Side-chain variants of a minibinder against a Paramecium PH domain-containing protein

The starting design is a 74-residue helical minibinder that lays its first and third helices against a PH domain-containing protein from Paramecium. All structures and outcomes described here are model predictions, and none comes from an experiment.

Target sequence: MDTHKYVKAGEVFVKHHKFGVEKIRLVYIIDDILYWTKPEDFNKQKPKGKIKLEDILQIENGLKKAKKIKDLERASNCFSIITKERTLELEASNIQIKNLWTNIINNILKKYSTPQQ

Starting design: SAEARKKAFMLKYIKRWAEEKGGSYPEYYRRFKEAFAKFLAAEAAGDEAEMQKLREQMFQVLSEVHQFMDDDGL

This is the structural model for those sequences.
């Protein structure tokens, strides 16, 4: 699989908000910028938001600010992308997708920091 | 296909909302599920025109779901 082509086409996640609000989003990466949009709006090129990958401080398992998910399998599919401005909280459809995306992003982040420490 | 897989993920989330939230979500789930089943049949048949009609139907359901769920302003 061509990783660059895959992340450019994007993947479907649930985006978690305060008060248990959940939204379906297409998340994609182009030129080291992570975007999210409503899937039905993708061809309209109106993303809901974006994060420069270089601005990511860390990726944590689970949801950081949203309500905790009681279903353990669903909780394991969640991760948080933390920047100075915001935290993006995502739930993948399964653990394979969650691990794939967190690994891809973490590998890209190595470009912005020293491998040591 | 990658398109079918992504739509299956959307259906999975809508199904969960139908089970958990009630209200209009069972109807959204039924509409999305029906369109998705026909989309898979059209994809197997190579019927691109039918696929496009069904693509639009599924996105219409999503648009309606998001109208009820969207935070204002942002």
């Amino acid at each position: 699989m061509d990783t660059h082509k895959y992340v450019k086409a994007g993947e479907v996640f649930v985006k978690h908000h305060k008060f248990g609000v959940e939204k379906i989003r297409l998340v994609y990466i182009i030129d080291d910028i992570l975007y999210w949009t409503k899937p039905e709006d993708f061809n309209k090129q109106k993303p809901k938001g974006k994060i420069k990958l270089e601005d990511i401080l860390q990726i944590e398992n689970g949801l950081k600010k949203a309500k905790k998910i009681k279903d353990l399998e669903r909780a394991s599919n969640c991760f948080s992308i933390i920047t100075k401005e915001r935290t993006l909280e995502l739930e993948a459809s399964n653990i394979q997708i969650k691990n794939l995306w967190t690994n891809i992003i973490n590998n890209i982040l190595k470009k912005y920091s020293t491998p040591q420490q | 296909s990658a398109e079918a897989r992504k739509k299956a993920f959307m259906l999975k989330y809508i199904k969960r909302w139908a089970e958990e939230k009630g209200g209009s979500y069972p109807e959204y789930y039924r509409r999305f599920k029906e369109a998705f089943a026909k989309f898979l049949a059209a994809e197997a048949a190579g019927d691109e025109a039918e696929m496009q009609k069904l693509r639009e139907q599924m996105f219409q359901v999503l648009s309606e779901v998001h109208q009820f769920m969207d935070d204002d302003g942002l």

On binder helix 1, Phe9, Met10, Tyr13 and Trp17 cover a strand surface that includes target Val12, Val14 and Ile24. Around them, binder Arg5 pairs with target Glu11, binder Arg16 with target Glu22 and Glu91, and binder Glu20 with target Arg74. On helix 3, binder Phe59 and Leu62 rest on target Pro39 and Glu40, while binder His66, Met69 and Asp71 follow the target strand from Glu22 to Ile24. Each variant is made from, and compared with, the best design so far.

The change p.Asp71Ser leaves the design a roughly equal binder by prediction. Binder Asp71, at the end of helix 3, forms a salt bridge with target Lys23, whereas serine finds no lasting partner. Several other contacts rearrange, but the bridge appears to contribute little. The starting design is retained.

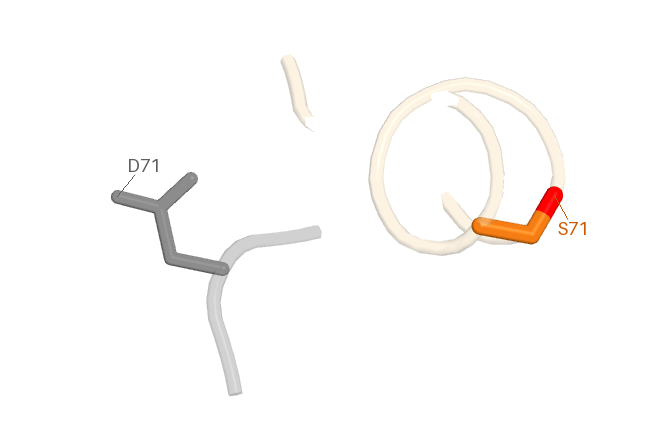
Close-up of p.Asp71Ser with the old binder laid onto the new pose, the old side chain gray and the new one orange; target residues, otherwise blue, are too distant to be drawn. The close-ups each come from a single predicted structure, whose polar contacts are dashed; the text counts only contacts that most of the models share.

Modeling suggests that, with p.Ile14Phe, the binder retains about the same affinity. Binder Ile14, on helix 1, only grazes target Ile24, and phenylalanine makes no persistent target contact. The position evidently has room for a larger hydrophobic side chain, without benefit, and isoleucine stays.

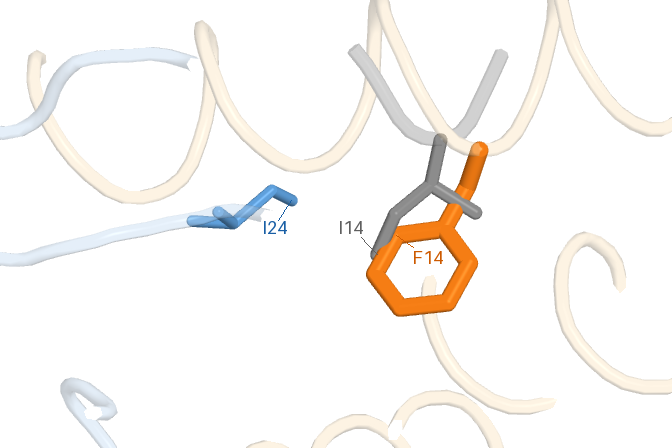
Close-up of p.Ile14Phe with target Ile24.

Predicted affinity following p.Leu62Asn decreases sharply. Binder Leu62 lies against target Pro39 and Glu40, and with asparagine the binder can no longer be placed reliably, so there are no new contacts to interpret. A polar amide is plausibly a poor substitute for a hydrocarbon beside the proline ring.

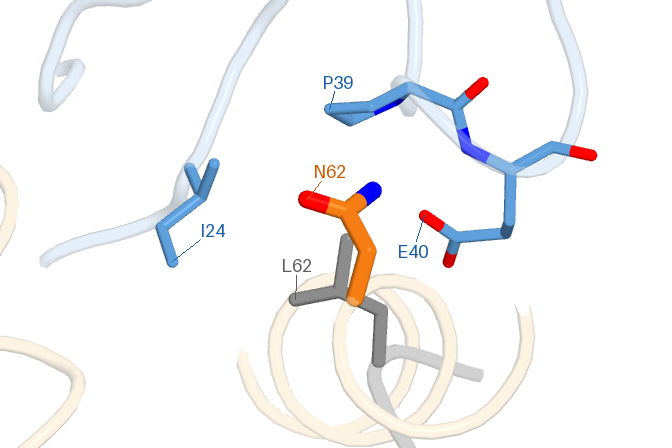
The p.Leu62Asn variant laid onto the earlier design's pose, with target Ile24, Pro39 and Glu40.

The p.Asp71Asn variant is expected to bind about as strongly as the starting design. Asparagine keeps the shape of aspartate but lacks its charge, and the salt bridge to target Lys23 disappears. Together with the serine result, this suggests that the charge is dispensable. The change is not carried forward.

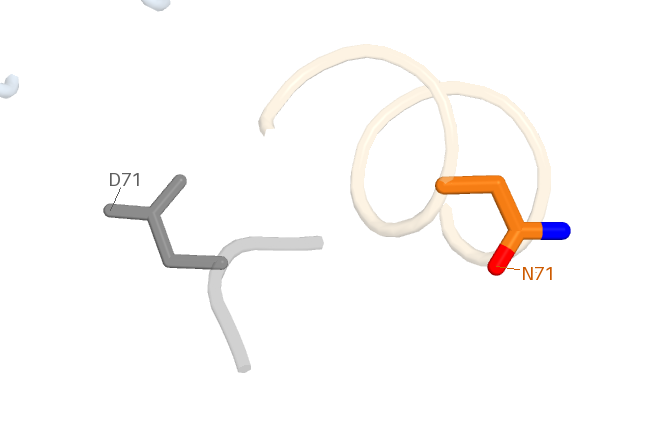
Close-up of p.Asp71Asn with the old binder laid onto the new pose and no target residue near enough to draw.

Variant p.Met10Tyr behaves in the model as a severely compromised binder. Binder Met10, on helix 1, sits against target Val12 and Pro39. Tyrosine keeps these partners and also reaches target Ile24, so the contacts alone do not explain the loss. A rigid ring with a polar tip may fit this nonpolar patch less well than flexible methionine.

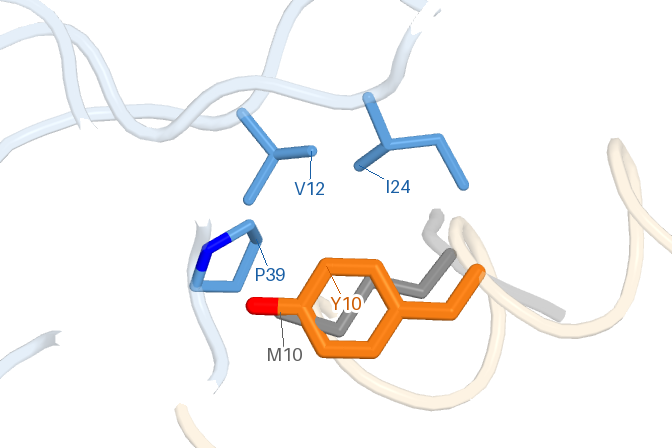
Close-up of p.Met10Tyr with target Val12, Ile24 and Pro39.

The change p.His66Trp leaves the design a much weaker predicted binder. Binder His66, on helix 3, touches target Ile24 and Lys38 and hydrogen-bonds to the Ile24 backbone and to target Glu40. Tryptophan adds contact with target Lys23 but loses the backbone bond. Binder Trp17 also loses its bond to target Glu22, and binder Phe59 its contact with target Pro39, suggesting that the large indole disturbs the seating of both helices.

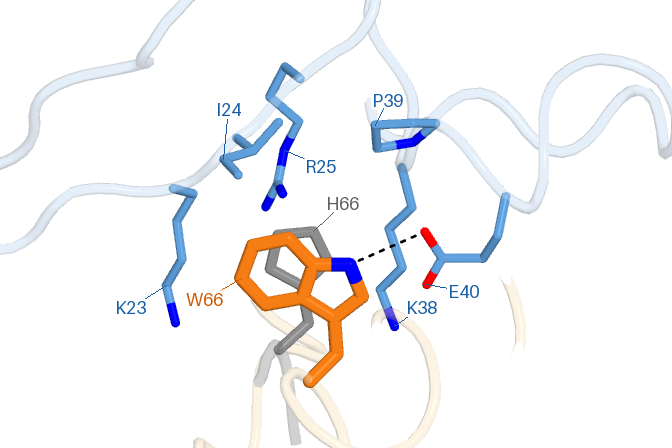
Close-up of p.His66Trp with target Lys23, Ile24, Lys38 and Glu40.

Modeling suggests that, with p.Met69Gln, the binder gains affinity. Binder Met69, on helix 3, simply leans on target Glu22 and Lys23. Glutamine keeps the lysine contact and hydrogen-bonds to the backbone of target Glu22, so an amide of similar reach seems to suit this strand better. Binder His66 also gains a bond to target Arg25, while binder Asp71 loses its salt bridge. This variant becomes the best design so far.

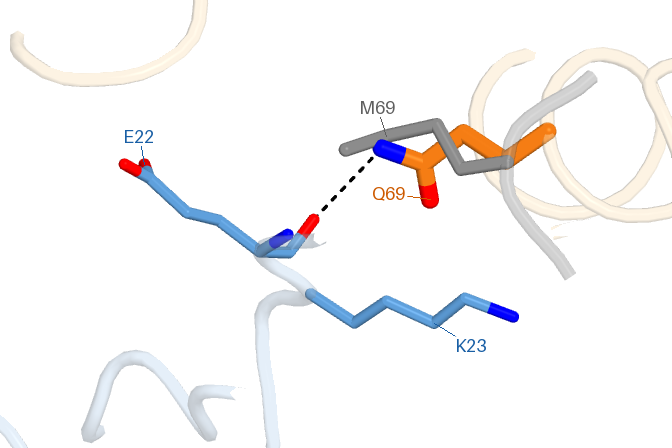
Close-up of p.Met69Gln with target Glu22 and Lys23.

Computed affinity following p.Asp72Asn is essentially maintained. Neither residue engages the target steadily from this position at the end of helix 3. The bond between binder His66 and target Arg25 is lost without evident cost, and aspartate is kept.

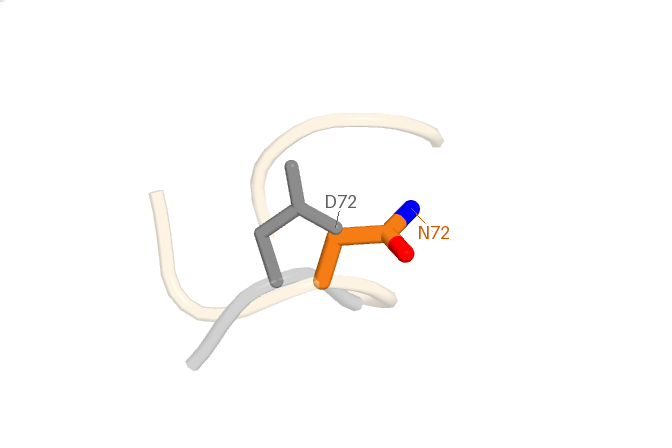
Close-up of p.Asp72Asn, with no target residue near enough to draw.

The p.His66Leu variant is predicted to bind less strongly. Leucine still touches target Ile24 and Lys38 but cannot reproduce the hydrogen bonds to the Ile24 backbone or to target Arg25 and Glu40. On helix 1, binder Tyr13 changes partners and binder Trp17 loses its bond to target Glu22. The cost could reflect either the missing bonds or the awkward fit of a branched hydrocarbon among polar groups.

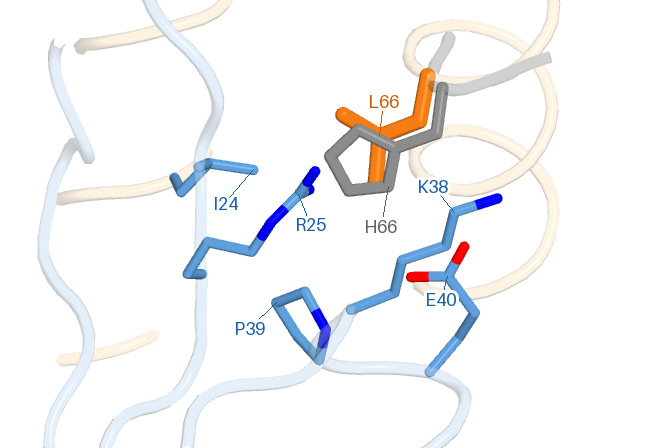
Close-up of p.His66Leu with target Ile24, Arg25, Lys38 and Glu40.

Variant p.Gln69Thr behaves as a compromised binder in the prediction. The glutamine's bond to the target Glu22 backbone and its packing against target Lys23 give way to a bond from the binder's own backbone to that lysine. Threonine is probably too short to reach the strand as glutamine does. A new salt bridge between binder Asp70 and target Arg25 does not make up the difference.

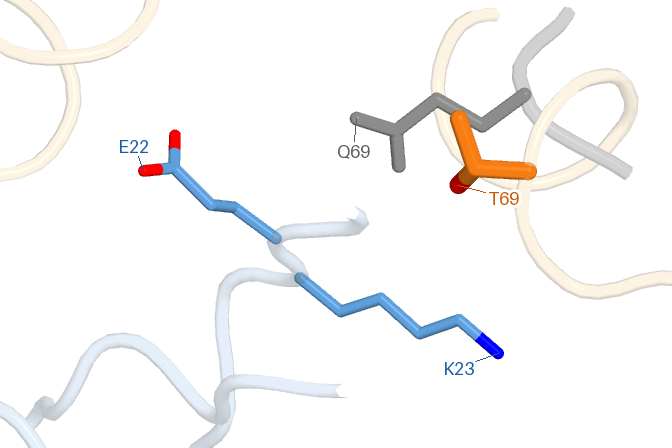
Close-up of p.Gln69Thr with target Glu22 and Lys23.

The change p.Ile14Ala leaves the design a far weaker binder in the model. Although binder Ile14 hardly reaches target Ile24, the alanine variant has no dependable placement on the target. Since phenylalanine is tolerated, one inference is that hydrophobic bulk here supports the binder's own fold and holds the interface helices in position.

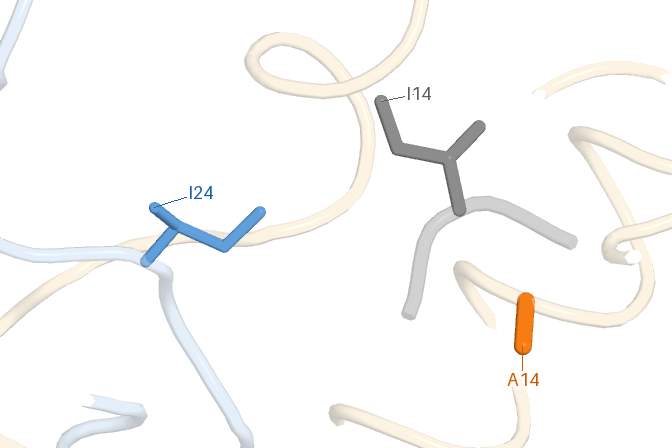
The p.Ile14Ala variant laid onto the earlier design's pose, with target Ile24.

Modeling suggests that, with p.His66Gly, the binder roughly retains its affinity. Glycine preserves none of the histidine's contacts, while helix 1 adjusts, with binder Lys6 and Lys12 gaining bonds to the backbone of target Ala9 and Ser93, respectively. The histidine's hydrogen bonds therefore seem dispensable, and poor fit becomes the likelier explanation for tryptophan and leucine. Histidine stays.

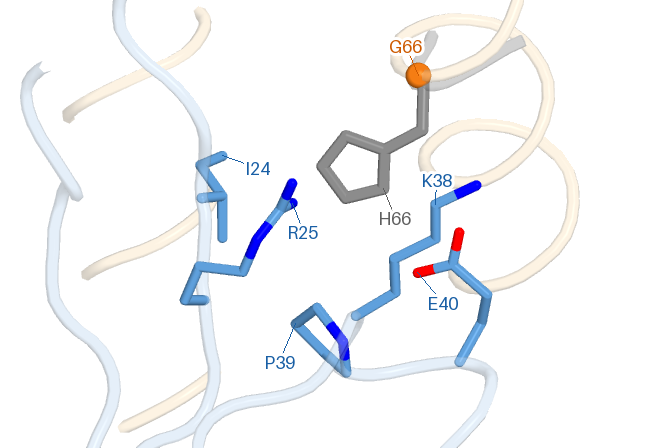
Close-up of p.His66Gly with target Ile24, Arg25, Lys38 and Glu40.

Predicted affinity following p.Tyr13Thr increases relative to the best design so far. In that design, binder Tyr13 touches target Val14 and extends to target Arg74 and Glu91, hydrogen-bonding with both. Threonine gives up those bonds and settles against target Val14 and Ile24. A compact, branched side chain may fit this hydrophobic surface more closely, even though binder Glu20 now lies near the like charge of target Glu22. The change is carried forward alongside p.Met69Gln.

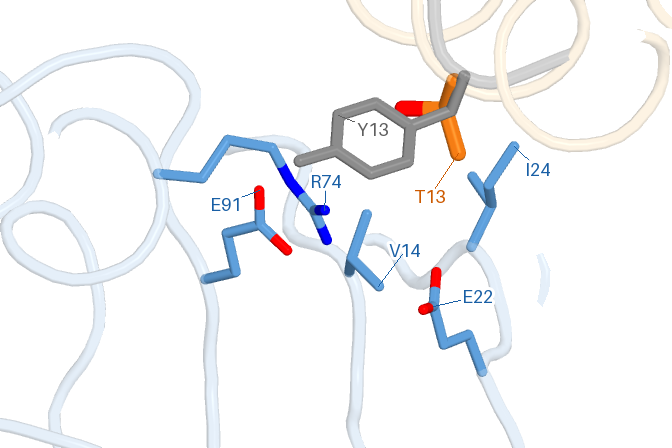
Close-up of p.Tyr13Thr with target Val14, Glu22, Ile24, Arg74 and Glu91.

The p.Asp70Gly variant is expected to bind about as strongly. In the best design so far, binder Asp70 on helix 3 forms salt bridges with target Lys23 and Lys38, whereas glycine merely brushes Lys23. Binder Leu74 loses its target contacts too, but binder Asp71 picks up salt bridges with target Arg25 and Lys48, which may compensate. The change is not kept.

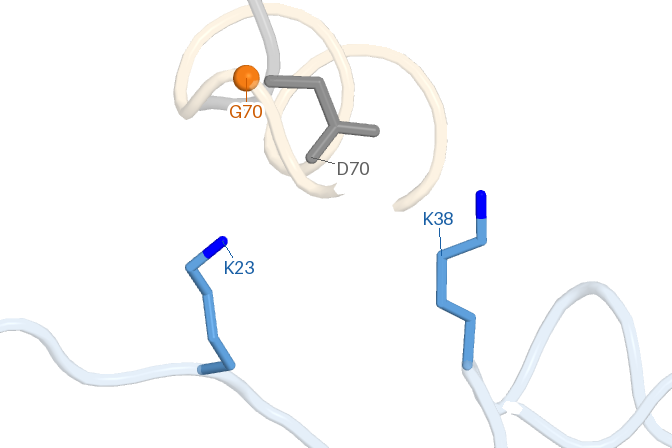
Close-up of p.Asp70Gly with target Lys23 and Lys38.

Variant p.His66Tyr behaves as a poorer binder in the model. Tyrosine keeps the bond to the target Ile24 backbone and the contact with target Lys38, but no longer packs against Ile24 and touches target Glu40 without hydrogen-bonding to it. Binder Leu62 and Ser63 both lose contact with that glutamate. As with tryptophan, a larger ring appears to unsettle helix 3.

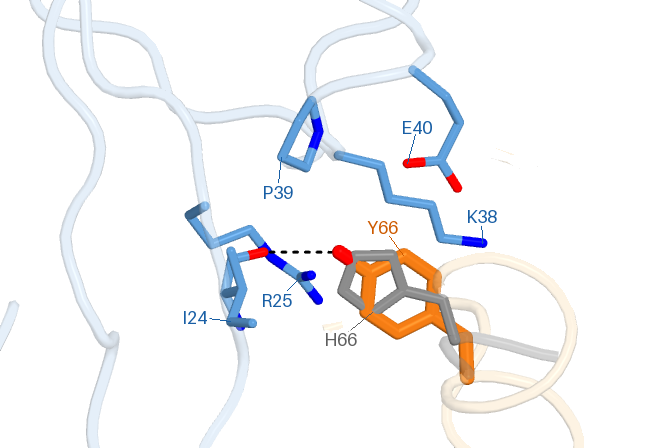
Close-up of p.His66Tyr with target Ile24, Lys38 and Glu40.

The change p.Leu62Val leaves the design about as good a predicted binder. Binder Leu62 now contacts target Ile24, Pro39 and Glu40, while the shorter valine only skims Glu40. Set against the asparagine result, this suggests that nonpolar character matters more here than the particular contacts, perhaps partly through packing within the binder. Leucine is retained.

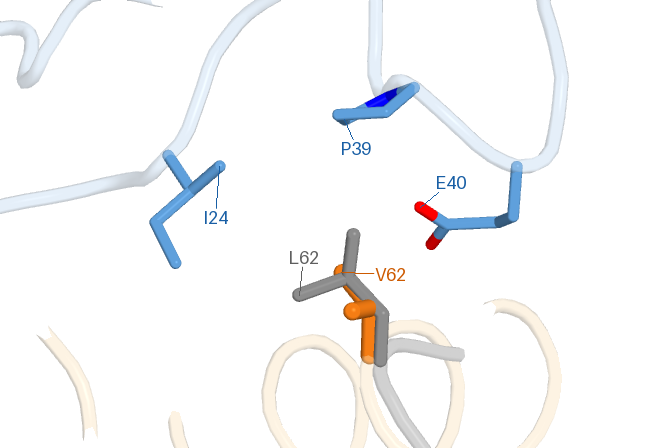
Close-up of p.Leu62Val with target Ile24, Pro39 and Glu40.

Modeling suggests that, with p.Ser63Ala, the binder keeps much the same affinity. Serine and alanine both rest against target Glu40 from helix 3, so the hydroxyl appears to add little. The best design so far is unchanged.

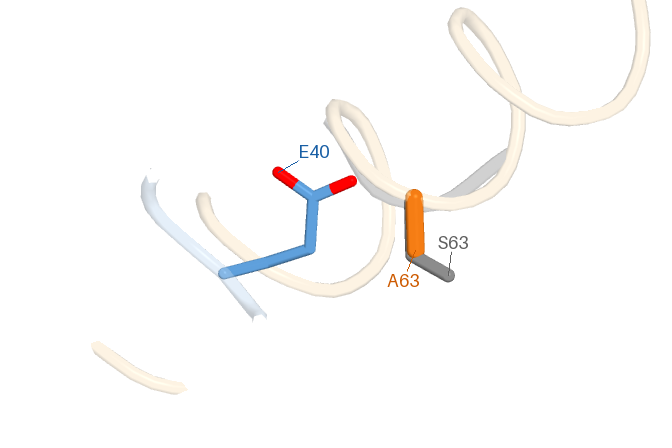
Close-up of p.Ser63Ala with target Glu40.

The best design overall is p.Tyr13Thr + p.Met69Gln. It is predicted to be a far better binder than the starting design, and its interface is modeled with confidence.

Final design: SAEARKKAFMLKTIKRWAEEKGGSYPEYYRRFKEAFAKFLAAEAAGDEAEMQKLREQMFQVLSEVHQFQDDDGL

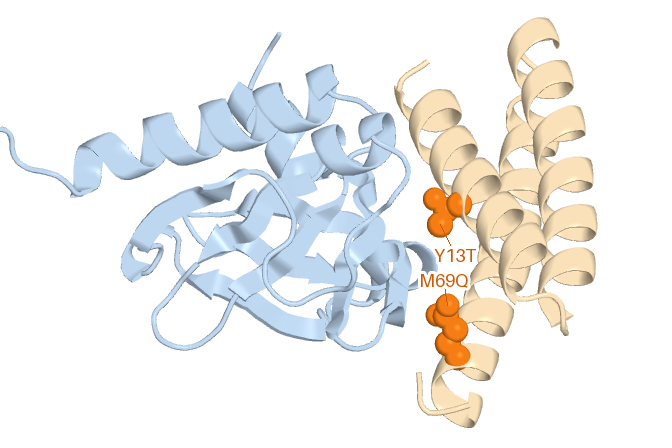
The whole final complex, with the target pale blue, the binder pale orange and the side chains that differ from the start shown as orange spheres.

The predictions favor a binder that covers target Val12, Val14, Ile24 and Pro39 with closely fitting, largely nonpolar side chains. On the binder, this means flexible methionine at position 10, compact threonine at 13 and leucine or valine at 62, backed by a bulky hydrophobic residue at 14. Binder Phe9, Trp17 and Phe59 complete the modeled surface, and binder Arg5 and Arg16 pair with target Glu11 and Glu22, although none of these binder positions is varied here. At binder position 69, the preference is for glutamine, which is long and polar enough to hydrogen-bond to the target Glu22 backbone. Binder position 66 accepts histidine or glycine, while the hydroxyl at 63 and the individual charges at 70 to 72 matter little. The predictions disfavor tyrosine at binder positions 10 and 13, alanine at 14, asparagine at 62, threonine at 69, and tryptophan, tyrosine or leucine at 66.